Side-chain choices in a minibinder against a Haemophilus DUF3969 family protein

The binder covers a surface of helices and loops on a DUF3969 family protein from Haemophilus, where hydrophobic side chains lie alongside polar and charged ones. It has 93 residues and meets the target with three helices. Every structure and binding effect described here is computed, and none is measured.

Target sequence: MKYMDPKYCSFTLDTVENCCNLILNIVLYSVDRDIAEKIVLDNLDSSVDELKYTSIISVGHIVRIDKRISFDIINKLELLKNSGQFLGAISDVFDDINLFCDK

Starting binder: SKEVRKKVKEITEELREKAKSLGDNPTKKQLEILGLNITLLLAMMIQGGVADSKEKANEAIDKLTEIKNVETEEEKKAYLKEAQEILDELAAQ

Predicted structure:
Amino acid sequence: MKYMDPKYCSFTLDTVENCCNLILNIVLYSVDRDIAEKIVLDNLDSSVDELKYTSIISVGHIVRIDKRISFDIINKLELLKNSGQFLGAISDVFDDINLFCDK
Amino acid sequence: SKEVRKKVKEITEELREKAKSLGDNPTKKQLEILGLNITLLLAMMIQGGVADSKEKANEAIDKLTEIKNVETEEEKKAYLKEAQEILDELAAQ
């Protein structure tokens, strides 16, 4: 799916599924990496579980592409891990951080 | 670029109608979804090179992240008003 191509931008604005798809598109294809991290950081705190889950998955994509991730995102992932949410997905993301992030 | 600008105008107007439909007593969840949709529109504008000012677009995104701190009915009304002002400004471009 091409990023920002109007043909592929389906705006059924109230659906959580469409919001998740847009987040993934921004994360995968945005040239501005700061915007990608900002959107992911904000949605790790979402009251909507599907947005949180998509944001966790998106951290994995960011580290594979950019080879780095902000401390703020790592801290929020640790808080979610300690709360018991999404343990499998968070474990996979920490594996990605370990494998792909520059030290 | 003309195709992106046309799409941005369509989405802006759709979001303005959505904000009106929330009425006087929006729930926090309704405001979260509205704020996220506006944020995604702003990100599309930055990436498409059609934002008049990246700095202003980022300031708007920062304001919309304040939803996490919105609890009282007065704060919900203020948040909705801020979202509507952002959309009105986009529509004027």

Each mutant is made from, and compared with, the best binder so far, called the template.

1. Problem: E3V replaces binder Glu3, which sits in helix 1 without lasting target contact. Is the predicted grip weaker or stronger? Solution: Neither, it is essentially unchanged, and the template stays. Valine also finds no steady partner, which probably explains the tolerance, although binder Lys68 loses its salt bridge to target Asp42.

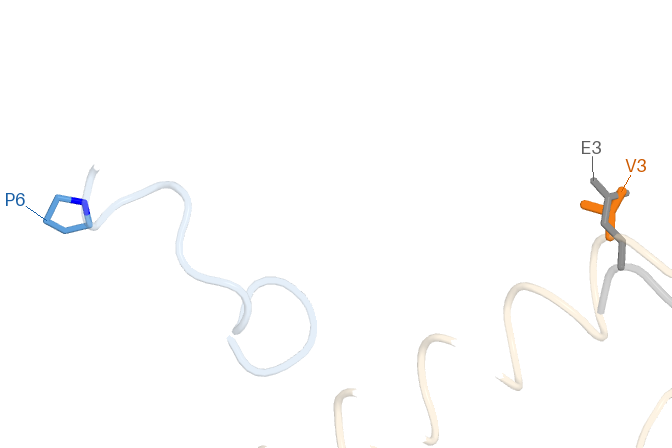
E3V beside target Pro6, with the old side chain gray, the new one orange and target residues blue. Throughout, dashed lines are the polar contacts of just the one model drawn; the description keeps to bonds found in a majority of the models.

2. Problem: E32N changes binder Glu32 in helix 2, which hydrogen-bonds to target Ser47. Does it leave predicted binding unchanged? Solution: No, predicted binding goes down, so Glu32 stays. The mutant cannot be placed reliably on the target. A shorter, neutral side chain may serve the serine less well.

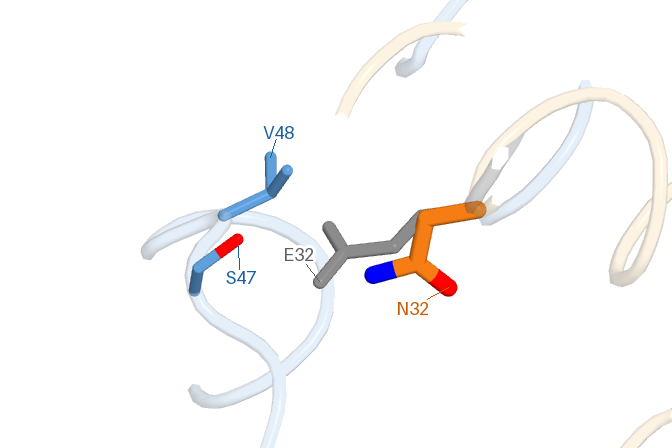
E32N with target Ser47 and Val48.

3. Problem: T65S removes a methyl group from binder Thr65 in helix 3, which rests against target Asp42. Would this hurt the grip? Solution: No, it is predicted to improve it greatly, and this mutant becomes the template. Ser65 hydrogen-bonds to target Lys38, and binder Glu32 settles against target Ser46, while binder Lys68 loses its bridge to Asp42. The smaller side chain may fit more easily beside the aspartate and aim its hydroxyl better.

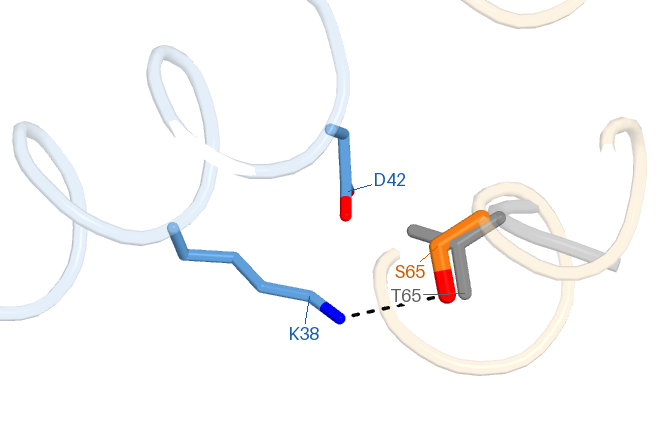
T65S with target Lys38 and Asp42.

4. Problem: E32Q neutralizes binder Glu32, now hydrogen-bonded to target Ser46 and Ser47, including the latter's backbone. Is the binder improved? Solution: It appears not; modelled binding worsens sharply, and Glu32 stays. Glutamine keeps the Ser47 bonds but loses Ser46. Since both amides fare worse, this loop probably prefers a carboxylate, which accepts hydrogen bonds through both oxygens.

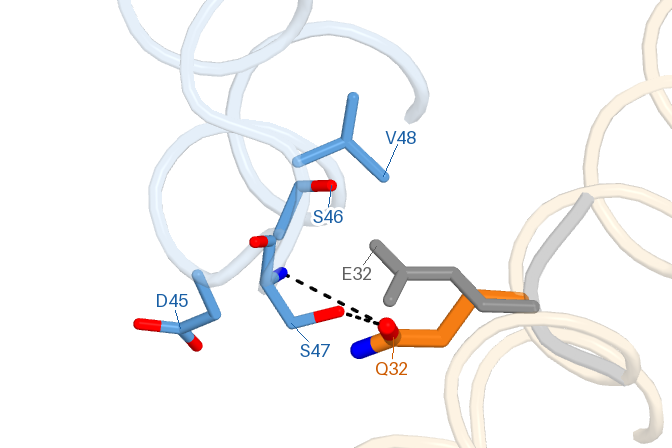
E32Q with target Asp45, Ser46, Ser47 and Val48.

5. Problem: A43D alters binder Ala43 in helix 2, which grazes target Ile26, Ile35 and Ile39. Does it weaken or strengthen binding? Solution: It weakens predicted binding greatly and is dropped. No dependable bound structure emerges, but burying a charge among isoleucines is the likely cost.

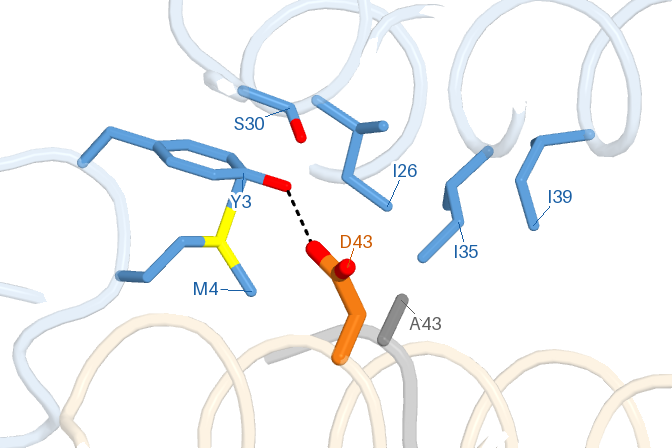
A43D with target Ile26, Ile35 and Ile39.

6. Problem: M44I replaces binder Met44 in helix 2, which lies against target Met4, Pro6, Cys9 and Phe11. Can you tell whether the grip loosens or tightens? Solution: Neither, the computed grip is about the same, and the template stands. Isoleucine keeps these partners except Pro6, apparently making it an adequate hydrophobic substitute.

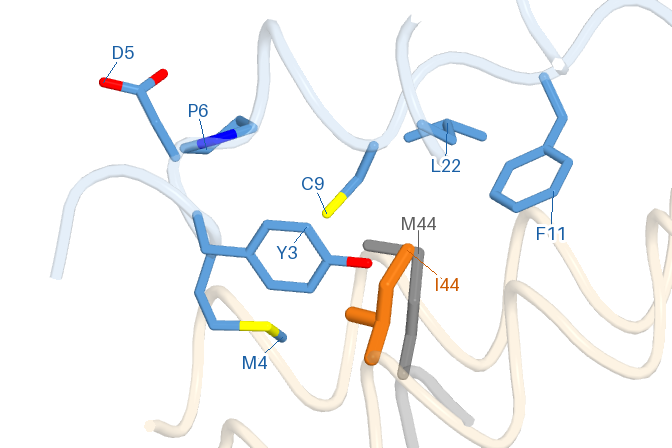
M44I with target Met4, Pro6, Cys9 and Phe11.

7. Problem: N58R lengthens binder Asn58 in helix 3, which only brushes target Ile35. Is binding left unchanged? Solution: No, predicted binding goes up, and Arg58 joins the template. It lies along Ile35 and forms a salt bridge with target Asp32. Its reach and charge plausibly outweigh the packing lost elsewhere, at target Asp14, Ser46 and Val48.

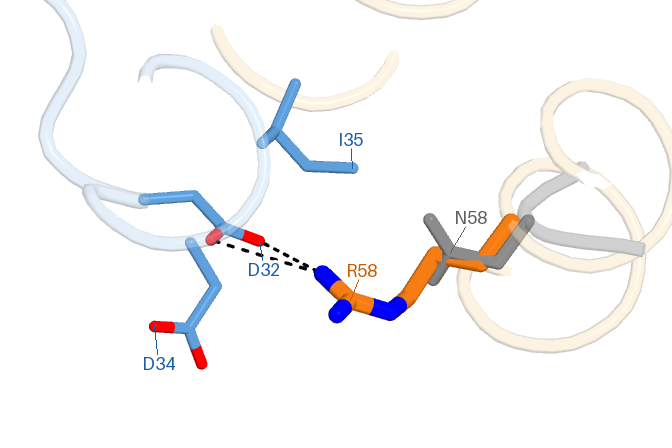
N58R with target Asp32, Asp34 and Ile35.

8. Problem: L36F enlarges binder Leu36 in helix 2, nestled against target Cys19 and Leu51. Would this hurt the grip? Solution: Yes, expected binding is far weaker, so Leu36 stays. The bound arrangement is uncertain; a rigid ring may be too bulky for the space that leucine fills.

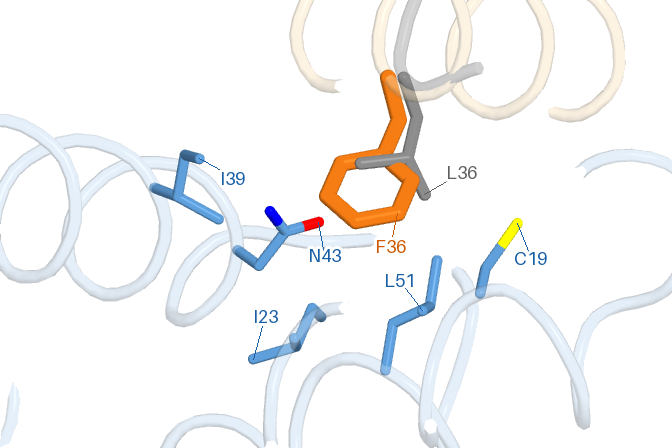
L36F with target Cys19, Ile23 and Leu51.

9. Problem: V8A, L36S and D62E come together. Binder Val8 in helix 1 has no regular target partner, Leu36 contacts target Cys19 and Leu51, and binder Asp62 in helix 3 skims target Lys38. Is the binder improved? Solution: It appears not; predicted binding is much worse, and none is kept. There is no trustworthy model of the contacts. Losing leucine's hydrophobic bulk is a plausible cause, but the other mutations may contribute.

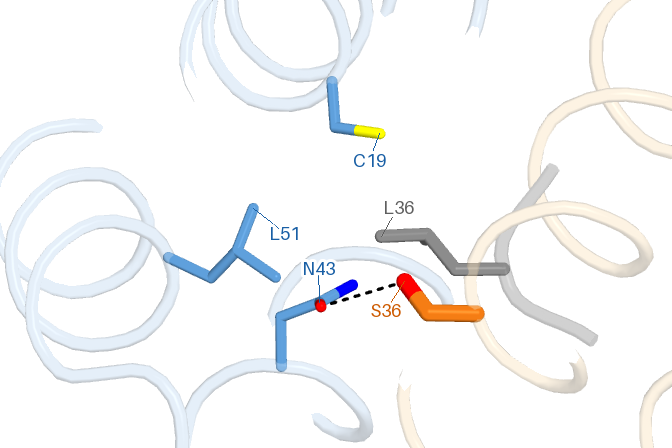
L36S with target Cys19, Asn43 and Leu51.

10. Problem: N37F replaces binder Asn37 in helix 2, which touches target Leu13 and hydrogen-bonds to its backbone. Does binding weaken or strengthen? Solution: It is predicted to weaken, and the template stands. The ring contacts target Phe11, Leu13 and Cys19, and other contacts appear elsewhere, but the backbone bond disappears. A polar side chain may suit this loop better than a bulky ring.

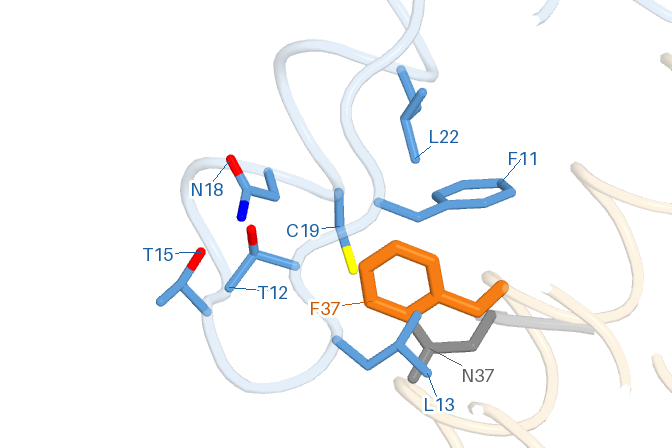
N37F with target Phe11, Leu13 and Cys19.

11. Problem: M44V shortens binder Met44, still against target Met4, Pro6, Cys9 and Phe11. Would you expect a weaker or stronger grip? Solution: The modelled grip is stronger, and Val44 enters the template. Valine keeps Pro6 and Phe11 and adds target Leu22, while binder Asn37 loses its backbone bond. Its compactness may allow a closer fit than methionine or isoleucine, though the contacts alone do not settle this.

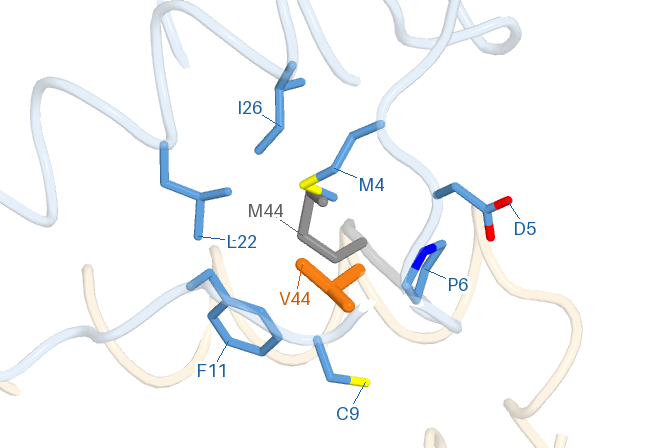
M44V with target Pro6, Phe11 and Leu22.

12. Problem: R58F replaces binder Arg58, which pairs with target Asp32 and leans on target Ile35. Does it leave binding unchanged? Solution: Yes, predicted binding is about the same, so Arg58 stays. Phenylalanine loses the salt bridge and contacts target Asp34 and Ile35, while binder Ala43 and Ile46 gain packing and Thr39 loses it. Covering Ile35, as both side chains do, may matter more than charge.

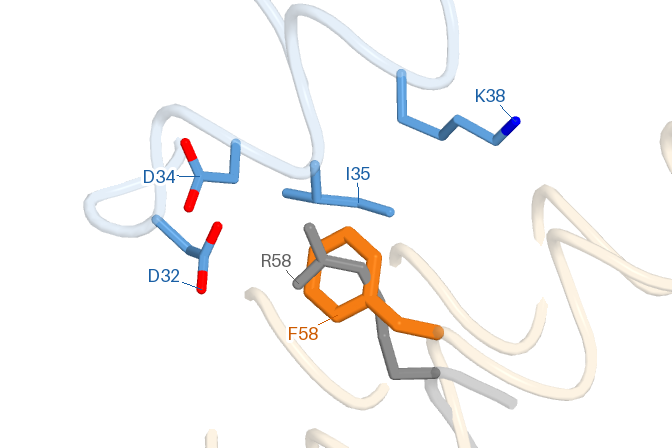
R58F with target Asp32, Asp34 and Ile35.

13. Problem: E14K, N37Q and V44K are combined. Binder Glu14 in helix 1 now lacks a steady partner, binder Asn37 touches target Leu13, and binder Val44 meets target Pro6, Phe11 and Leu22. Would this mutant hurt the grip? Solution: No, the predicted grip improves, and all three enter the template. Lys14 forms a salt bridge with target Asp14, Gln37 hydrogen-bonds to the Leu13 backbone, and Lys44 keeps Phe11 while bonding to target Asn25. Binder Leu41, Ala43 and Gln47 also gain contacts. Better polar pairing probably helps, but no single mutation can take the credit.

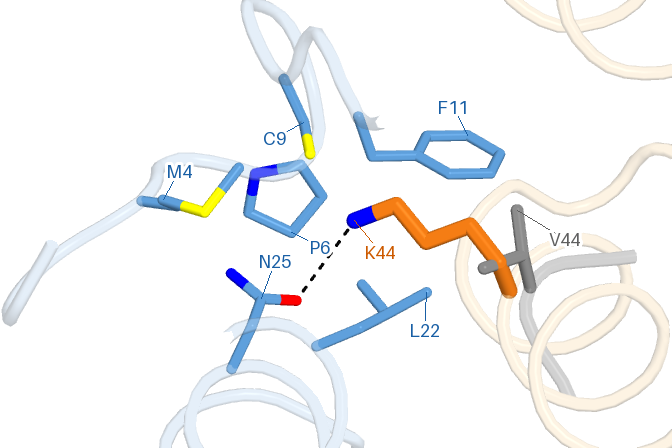
V44K with target Phe11, Leu22 and Asn25.

14. Problem: L41I reshapes binder Leu41 in helix 2, which rests on target Phe11. Is the binder improved? Solution: It appears not; computed binding hardly changes, and Leu41 stays. Isoleucine contacts target Leu13 instead, apparently trading one hydrophobic contact for a comparable one.

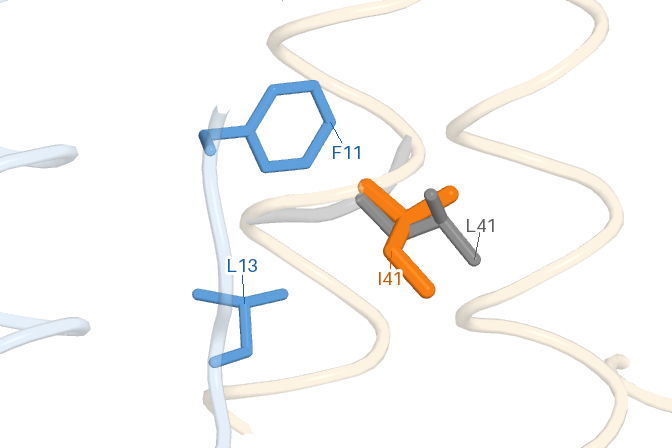
L41I with target Phe11 and Leu13.

15. Problem: I11S, K44L and I61D come together. Binder Ile11 in helix 1 and Lys44 both touch target Phe11, with Lys44 also bonding to target Asn25. Binder Ile61 in helix 3 grazes target Ile35 and Lys38. Does binding weaken or strengthen? Solution: Predicted binding weakens greatly, and the template stands. Ser11 scarcely reaches Phe11, Leu44 meets target Met4, Phe11 and Leu22, and Asp61 pairs with Lys38. Binder Leu41 also leaves Phe11, and binder Lys14 loses its salt bridge. Uncovering the aromatic ring may be costly, though the mutations' effects cannot be separated.

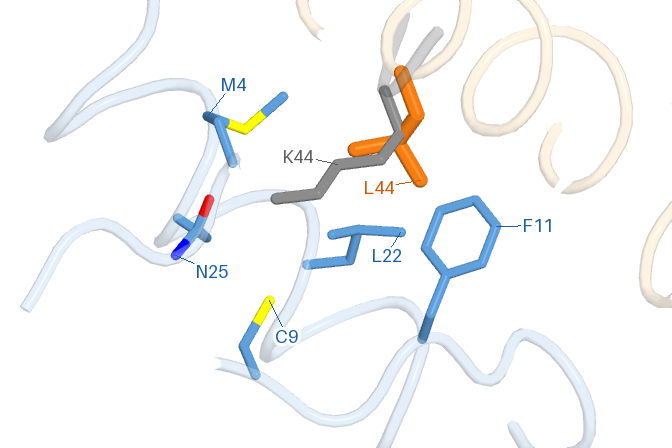
K44L with target Met4, Phe11, Leu22 and Asn25.

16. Problem: K29Q, I61W and D62E are combined. Binder Lys29 in helix 2 brushes target Ser47 and Val48, binder Ile61 skims target Ile35 and Lys38, and binder Asp62 forms a salt bridge with that lysine. Is the grip weaker or stronger? Solution: Neither, the predicted grip is essentially unchanged, and none is kept. Gln29 stays marginal and Glu62 preserves the bridge. Trp61 covers target Ile35, Lys38 and Ile39 and bonds to target Asp42. Contacts lost by binder Thr39, Ala43 and Lys44 may offset the gains.

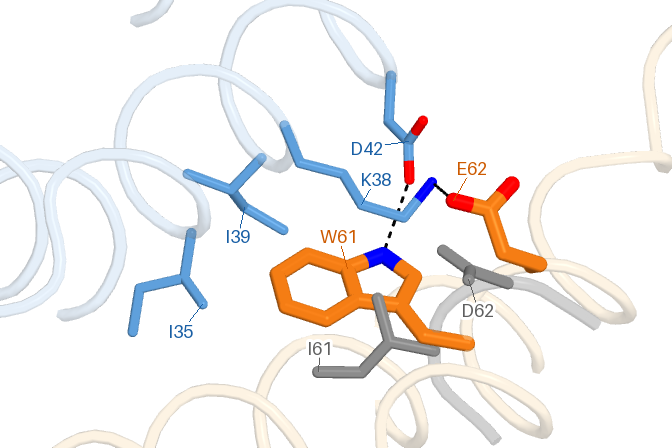
I61W and D62E with target Ile35, Lys38, Ile39 and Asp42.

17. Problem: K44W, Q47V and S65D come together. Binder Lys44 touches target Phe11 and, like Gln47 in the same helix, hydrogen-bonds to target Asn25; binder Ser65 bonds to target Lys38. Is binding left unchanged? Solution: No, modelled binding falls steeply, and the template stands. Trp44 contacts target Pro6, Phe11 and Leu22, and Val47 meets target Met4 and Ser30, but neither bonds to Asn25. Asp65 pairs with Lys38 yet sits near target Asp42, and binder Glu32 loses hydrogen bonds. Repulsion between the aspartates and lost polar contacts may both contribute.

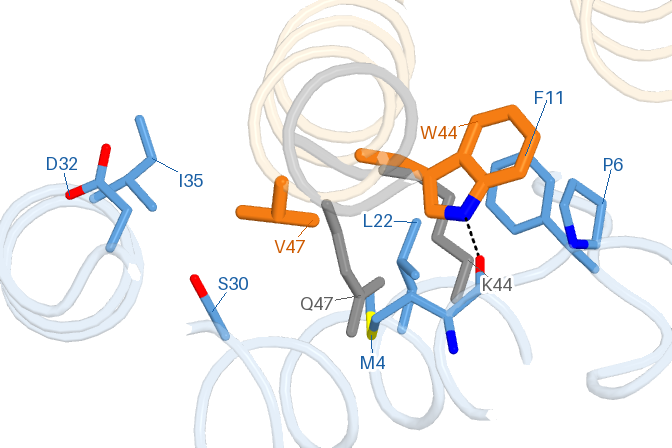
K44W and Q47V with target Met4, Pro6, Phe11, Leu22 and Ser30.

The best design overall is mutant 13, predicted to bind far better than the start. It carries E14K, N37Q, M44K, N58R and T65S.

Final binder: SKEVRKKVKEITEKLREKAKSLGDNPTKKQLEILGLQITLLLAKMIQGGVADSKEKAREAIDKLSEIKNVETEEEKKAYLKEAQEILDELAAQ

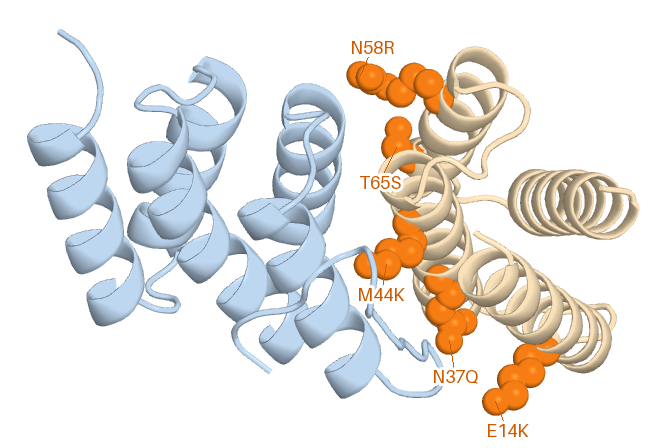
The final complex, with the target pale blue, the binder pale orange and side chains that differ from the start as orange spheres.

The predictions favor a hydrophobic center on binder helix 2: Leu36 against target Cys19 and Leu51, Leu40 against target Leu22 and its neighbors, and a small Ala43 beside target Ile26. Binder Ile11 and Leu41 cover target Phe11. At binder position 44, valine is preferred to methionine, and lysine serves well in the company of Lys14 and Gln37.

Around this center, the predictions favor matched polar groups: glutamate at binder position 32 for target Ser46 and Ser47, an amide at 37 for the target Leu13 backbone, and serine at 65 and an acid at 62 for target Lys38. Position 58 suits a side chain large enough to cover target Ile35. The changes to avoid are neutral amides at 32, phenylalanine at 36 or 37, and aspartate at 43. Serine at 11 or 36 and aspartate at 65 are also suspect, though seen only alongside other mutations.